How does a small protein grip a surface where greasy aromatic rings sit beside histidines, lysines and the edge of a strand? It has to cover the rings while finding partners for the polar groups it takes out of water. That is the problem posed by this site on a cysteine-rich secretory protein family protein from Thalassovita.

Target sequence: MKILRKSALVSAAAALLLSACVSSEPAQYQSTSNSRQASNGDLHQSLNAERAARGLGSVRADATLARAAAAHARDMAQKNYFSHYEPDGGTPVTRVNEAGGCRASVSENIAMKWNDDMKVFWAWMGSPGHYKNMMGKKYTRYGMGEYGGYYVMVLAGPCV

Starting minibinder, 82 residues: RRRFRRLLRRLRRLLRRRDGDDDDAVDAAAADDDGDGRLYLPVVPEDDNTPVVFAVNTLDEGLALYDVAQAEGFEAGLIAVN

Backbone model:
């Protein structure tokens, strides 16, 4: 019976398969930048303070919009592009849908090469088109996401 | 801040070759909308959190100006509007 002597070969083969599974990670375009600010809450307070100063309703942080924003930030970083539109045709609206969101009016601000969400926020406030998105009267919710120095803010109105 | 003003003059010169004469840094954000192609480079002074914002025509142009700002030790980044 020579079957028992082959146990070491099976163990060696299993170890090789485990090594192969680990090597599938797409790390070649991973940025080393960290979002130290994403969990702070200062951006939430600043956004609503600026809206209140202008007589606008507050916007609430929404987990579904945050997932959509984070997914887009990751996609841009991993695929090395900078656009509201994905190479495969994805849009801010389709990303909200894919994250499980309702139909709503949607706008989006994006940024890259940053490492501080408060600096991104004030940069957007200093840009007329981005400012207009954040100060939109119709919006009641927002989500913020970061990956690899890419930042995305999604603003949305009520579900229709 | 003399170093920051020197950087702004350098960036304005680089953009002037594209757009002609421009004497006012605060004008940079008054761009029209060409859809998904509108790009800006905010540059943050070392001792002030209020950025000066430059409009750029392409991502490559924005990254080149970003590299100049970074080489001078100033924080900058890219933003896009749709």
């Amino acid at each position: 019976m020579k079957i028992l002597r082959k146990s070491a070969l099976v163990s060696a083969a299993a170890a090789l398969l485990l090594s192969a599974c680990v090597s599938s990670e797409p790390a070649q375009y991973q940025s080393t930048s960290n979002s130290r600010q994403a969990s702070n809450g200062d951006l939430h307070q600043s956004l609503n303070a600026e809206r209140a100063a202008r007589g606008l309703g507050s916007v609430r942080a929404d987990a579904t919009l945050a997932r959509a924003a984070a997914a887009h930030a990751r996609d841009m970083a991993q695929k090395n592009y900078f656009s509201h539109y994905e190479p495969d045709g994805g849009t801010p609206v389709t990303r909200v849908n894919e994250a499980g969101g309702c139909r709503a009016s949607v706008s989006e601000n994006i940024a890259m090469k940053w490492n501080d969400d408060m600096k991104v926020f004030w940069a957007w406030m200093g840009s007329p088109g981005h400012y207009k998105n954040m100060m939109g009267k119709k919006y009641t919710r927002y989500g913020m996401g970061e990956y690899g120095g890419y930042y995305v803010m999604v603003l949305a109105g009520p579900c229709v | 801040r003399r170093r920051f003003r020197r950087l702004l003059r350098r960036l304005r010169r680089l953009l002037r070759r594209r757009d002609g004469d421009d004497d006012d840094a605060v004008d940079a954000a008054a761009a029209d909308d060409d859809g998904d192609g509108r790009l800006y480079l905010p540059v943050v002074p070392e001792d002030d959190n209020t950025p000066v914002v430059f409009a750029v025509n392409t991502l490559d142009e924005g990254l080149a100006l970003y590299d100049v700002a970074q080489a001078e030790g100033f924080e900058a980044g890219l933003i896009a509007v749709n």

Binding has not been measured; every structure and outcome here is a computed prediction.

At the start, the binder's third strand pairs with the target's backbone at Ile110 and Met112. Its first strand and second helix rest against nearby target side chains, including Phe82, Lys113 and Trp114. Each mutation is made on the best design so far, the incumbent.

## V81N

What happens when V81N puts an amide in the binder's third strand? The mutation is predicted to improve binding, and this design becomes the incumbent.

Val81 lies against the target's Gly129 and His130, with a backbone hydrogen bond to the histidine, whereas Asn81 has no stable partner. The binder shifts, bringing its Pro51 and Val53 onto target Trp114 while giving up contacts with target Phe82, Ser83 and His130. These exchanges do not clearly explain the gain.

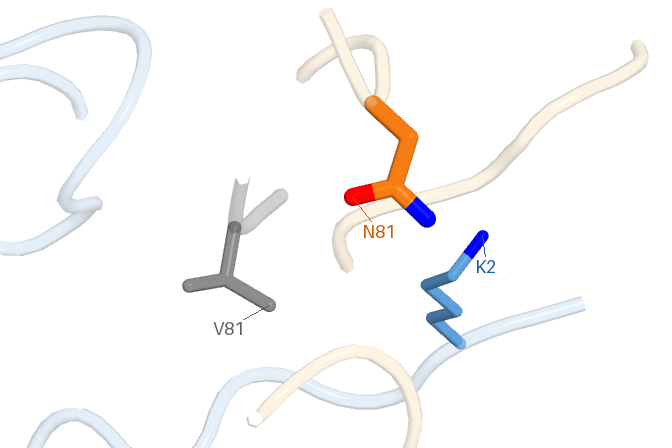
V81N near target Lys2, with the old binder laid onto the new pose, the old side chain gray, the new one orange and the target blue. These views use one predicted model apiece and draw its polar contacts as dashes; the description keeps to bonds found in a majority of the models.

## N57R

Does a positive charge in a loop, through N57R, help? It is predicted to be tolerated, with no gain, so the incumbent stays. Asn57 makes no lasting contact, and although the binder moves, arginine only grazes the target's Phe82.

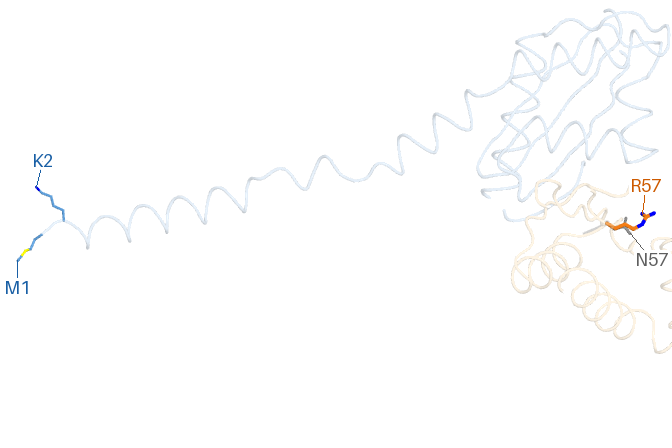
N57R, with target Met1 and Lys2.

## D22A

What about removing a negative loop charge with D22A? Predicted binding is about the same, and the mutation is dropped. The pose changes, but neither aspartate nor alanine engages the target from here.

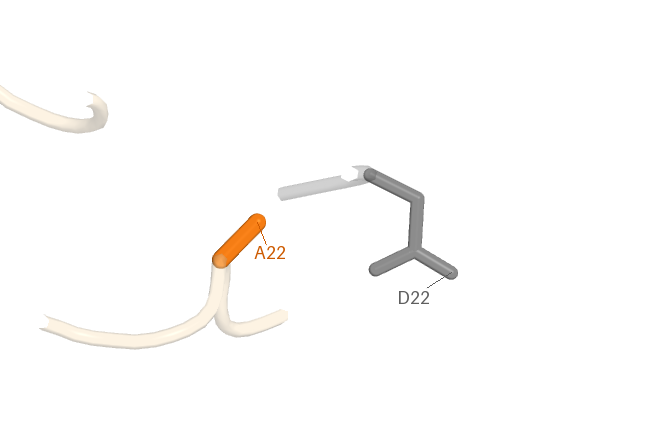
D22A, with the old binder overlaid on the new pose and no target residue close enough to draw.

## A55L

Can the second strand use the extra bulk of A55L? The mutation is predicted to be neutral, and the incumbent stands. Alanine has no steady contact, and leucine merely brushes the target's Ser127 and His130, probably burying little surface. Meanwhile, binder Pro51 leaves target Lys119.

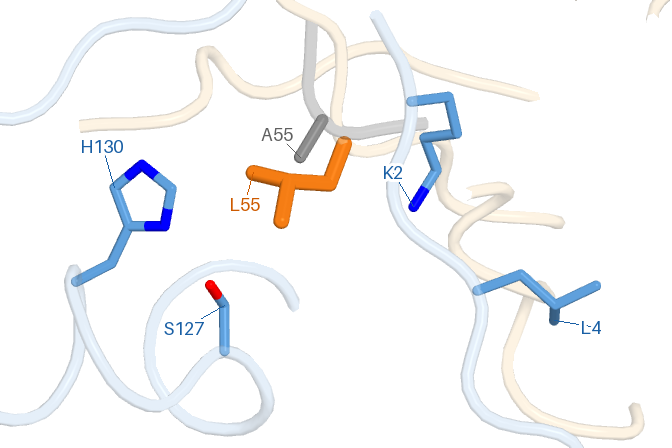
A55L, with target Lys2, Leu4, Ser127 and His130.

## L59W

How does the second helix take a large ring, as in L59W? It is predicted to neither boost nor diminish binding, so leucine remains.

Leu59 already touches the target's Asn80, Phe82 and Met112. In a shifted pose, tryptophan keeps these, reaches target Tyr81 and hydrogen bonds to target Tyr150. Added contacts evidently need not mean a better design.

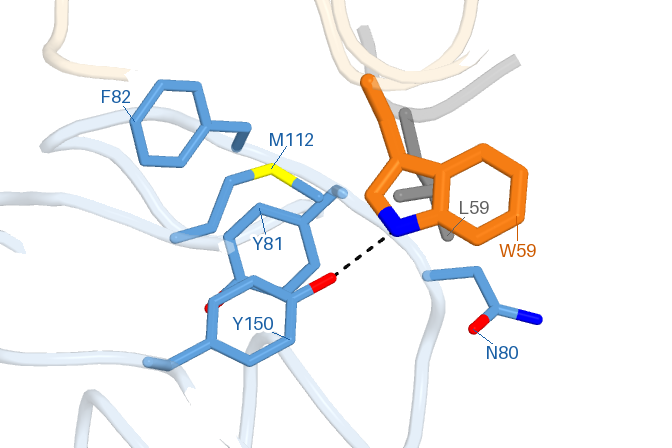
L59W among target Asn80, Tyr81, Phe82, Met112 and Tyr150.

## V44F

And a ring in a loop, with V44F? This is predicted to boost binding and gives a new incumbent.

Val44 has no steady contact at this stage, but phenylalanine settles against the target's Trp114, Lys119, Trp122 and Ala123. A broad, flat side chain plausibly suits these tryptophans and the lysine's hydrocarbon stem. The binder also moves: its Pro42 replaces Pro51 and Val53 on target Trp114, and its Leu39 returns to target Phe82.

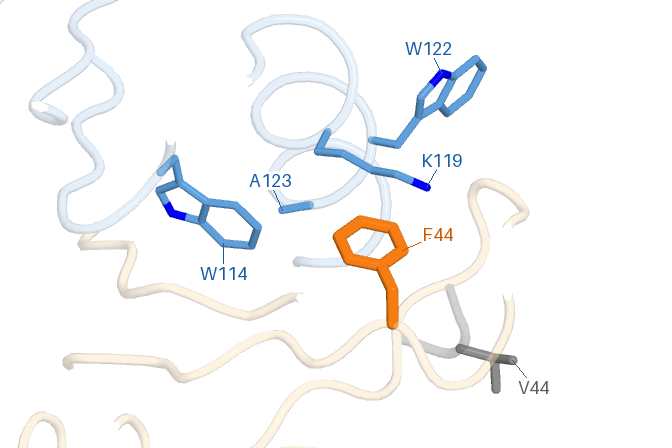
V44F with target Trp114, Lys119, Trp122 and Ala123, the old binder overlaid on the new pose.

## V53S

Does making the second strand more polar with V53S matter? The change is predicted to be tolerated but is not kept. Valine only skims the target's Gly126, so serine, with no stable contact, has little to lose. The pose shifts, and binder Ala80 loses its backbone hydrogen bond to target His84 without evident cost.

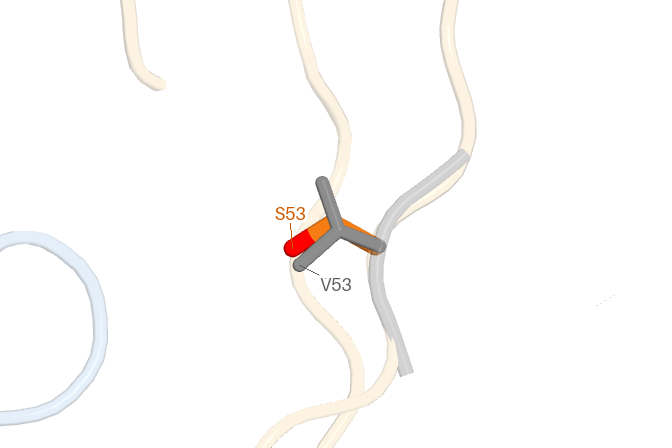
V53S, with the old binder placed on the new pose and no target residue near enough to show.

## Y66Q

Suppose Y66Q trades a ring for an amide in the second helix: what follows? Predicted binding holds level, as does the incumbent. Glutamine leans on the target's Lys113 as tyrosine does, and binder Leu63 gains contact with target Met112. The ring appears dispensable.

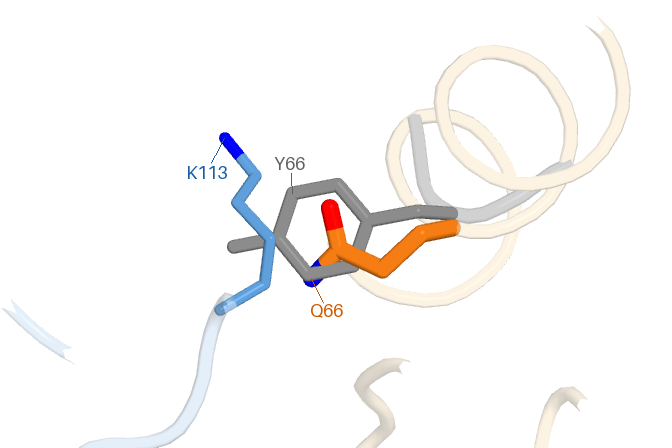
Y66Q beside target Lys113, the old binder overlaid on the new pose.

## D33N

What does neutralizing a loop aspartate with D33N do? It is predicted to have little effect, and aspartate stays.

Asp33 hydrogen bonds to the target's Ser127 and His130, touches Pro128 and pairs backbones with Gly129. Asparagine keeps none of this. The contacts leave the result unexplained, though water may replace such polar bonds cheaply.

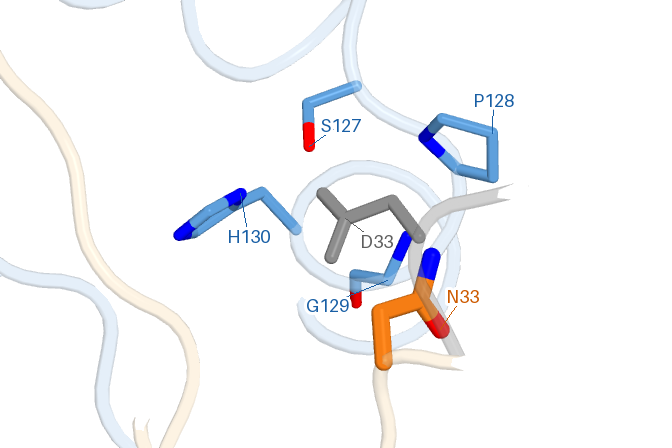
D33N, with target Ser127, Pro128, Gly129 and His130.

## L78W

How does the third strand respond to L78W? The mutation is predicted to impair binding and is rejected.

Leu78 rests on the target's Met112, and its backbone hydrogen bonds to Met112 and Trp114. Tryptophan preserves this and adds contact with target Phe82 and Lys113, but binder Leu63 loses its hold on that lysine. The larger ring may be crowding its own neighbor.

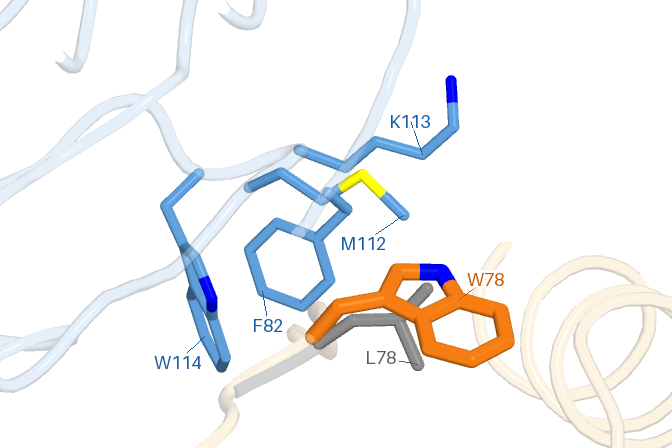
L78W, with target Phe82, Met112, Lys113 and Trp114.

## A80S

What does a hydroxyl on the same strand, from A80S, bring? It is predicted to be advantageous, and the design takes over as incumbent.

Serine retains alanine's fit against the target's Phe82 and Ile110, along with its backbone bonds to His84, Ile110 and His130. The hydroxyl adds a hydrogen bond to target His84, a likely source of the gain at little cost in space. Elsewhere, binder Asp36 engages target Ser83, while binder Asn49 loses its bond to target Lys119.

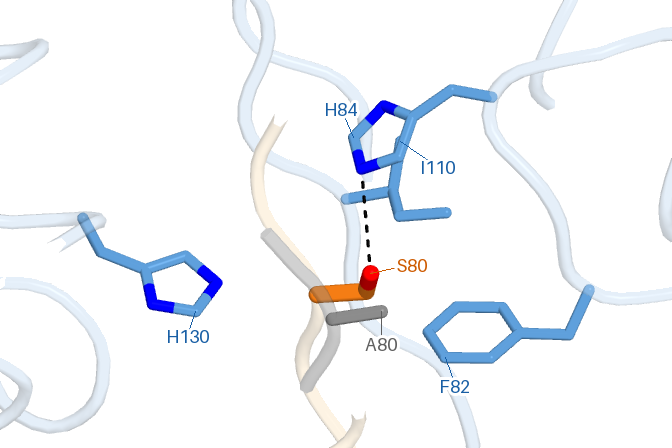
A80S, with target Phe82, His84, Ile110 and His130.

## L78R

Would the long, flexible side chain of L78R suit this strand? It is predicted to be severely damaging, and the incumbent keeps leucine.

Leu78 sits against the target's Phe82 and Met112; with arginine, the binder cannot be placed reliably. A charge on this nonpolar patch, near target Lys113, is a plausible cause. Together with L78W, this suggests that both size and polarity matter here.

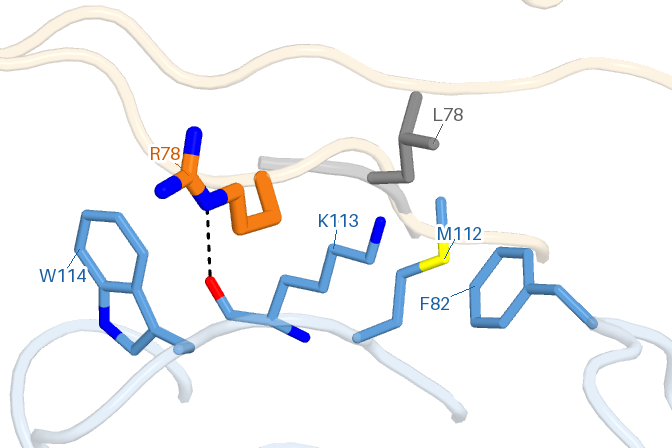
L78R, with target Phe82, Met112, Lys113 and Trp114.

## G37N

What if G37N gives a loop glycine a side chain? The predicted effect is neutral, so glycine remains. Where glycine hardly reaches the target's His84, asparagine hydrogen bonds to its backbone and to target Ser83, and touches Tyr85. However, binder Asp36 lets go of Ser83, so the loop may simply be swapping contacts.

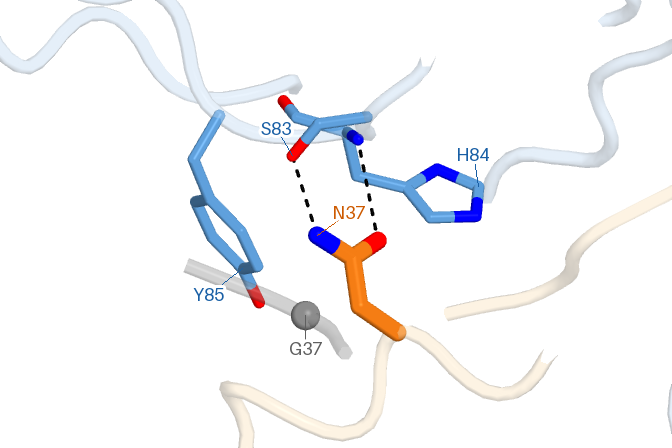
G37N, with target Ser83, His84 and Tyr85.

## E75D

Does shortening an acidic loop residue with E75D change anything? It is predicted to be tolerated, leaving the incumbent in place. Aspartate keeps the salt bridge to the target's Lys119 but loses glutamate's packing against it, suggesting that length matters little. The binder shifts, and its Asp36 releases target Ser83.

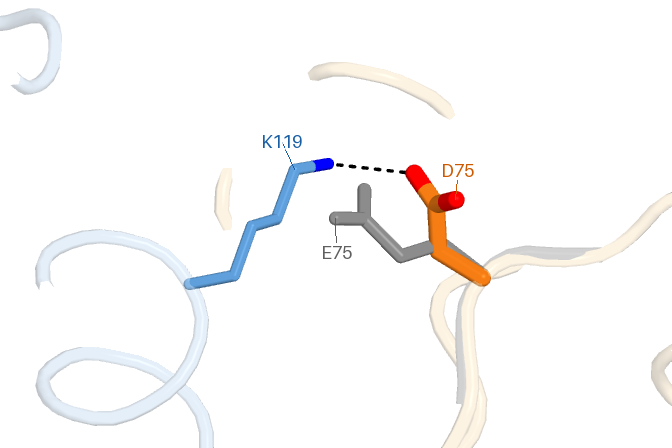
E75D beside target Lys119, the old binder overlaid on the new pose.

## N81T

How does threonine, common in strands, fare in N81T? Binding is predicted to be essentially unchanged, and asparagine stays.

By now Asn81 lies against the target's Gly129 and His130, with backbone bonds to His84 and His130. Threonine keeps these and adds hydrogen bonds to target Asn109, Asn133 and the Glu108 backbone. Perhaps offsetting this, binder Ser80 loses its side-chain bond to His84, and binder Asp36 leaves target Ser83.

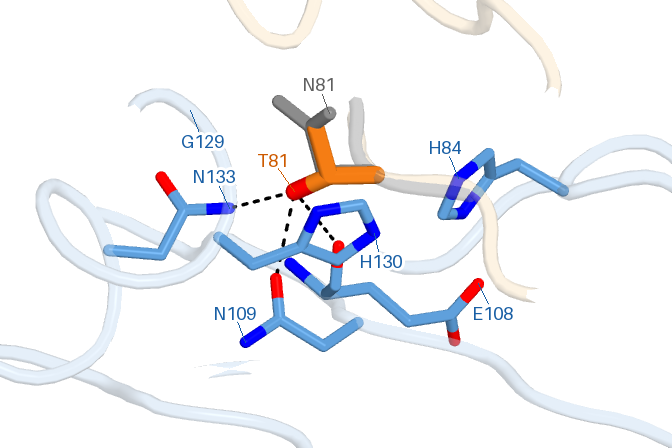
N81T, with target His84, Glu108, Asn109, Gly129, His130 and Asn133.

## What does this target want?

The best design carries V81N, V44F and A80S, which together are predicted to improve binding greatly over the start.

Final sequence: RRRFRRLLRRLRRLLRRRDGDDDDAVDAAAADDDGDGRLYLPVFPEDDNTPVVFAVNTLDEGLALYDVAQAEGFEAGLISNN

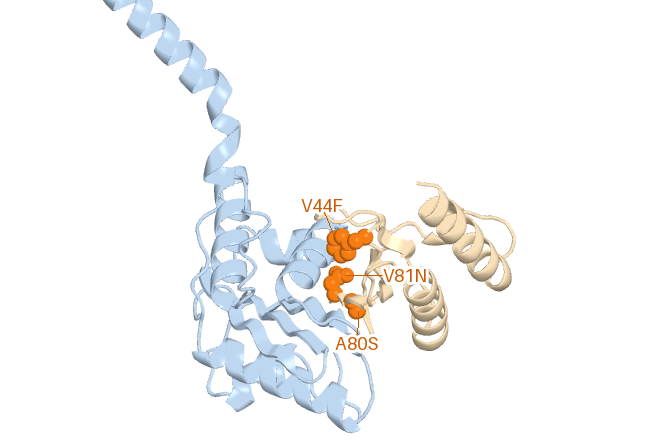
The final complex, with the target pale blue, the binder pale orange and the mutated side chains as orange spheres.

The predictions favor a binder strand, residues 78 to 82, that pairs with the target's backbone. Along it, they prefer leucine at 78 against target Phe82 and Met112, and a small hydroxyl at 80 for target His84. At 81, asparagine outperforms valine for unclear reasons, and threonine serves about as well as asparagine. Beyond the strand, they favor an aromatic ring at 44 against target Trp114 and Trp122, and accept either acidic residue at 75 opposite target Lys119.

They disfavor a bulky ring or, especially, arginine at 78, and give little reward for glancing contacts or for new hydrogen bonds that come at the expense of existing ones.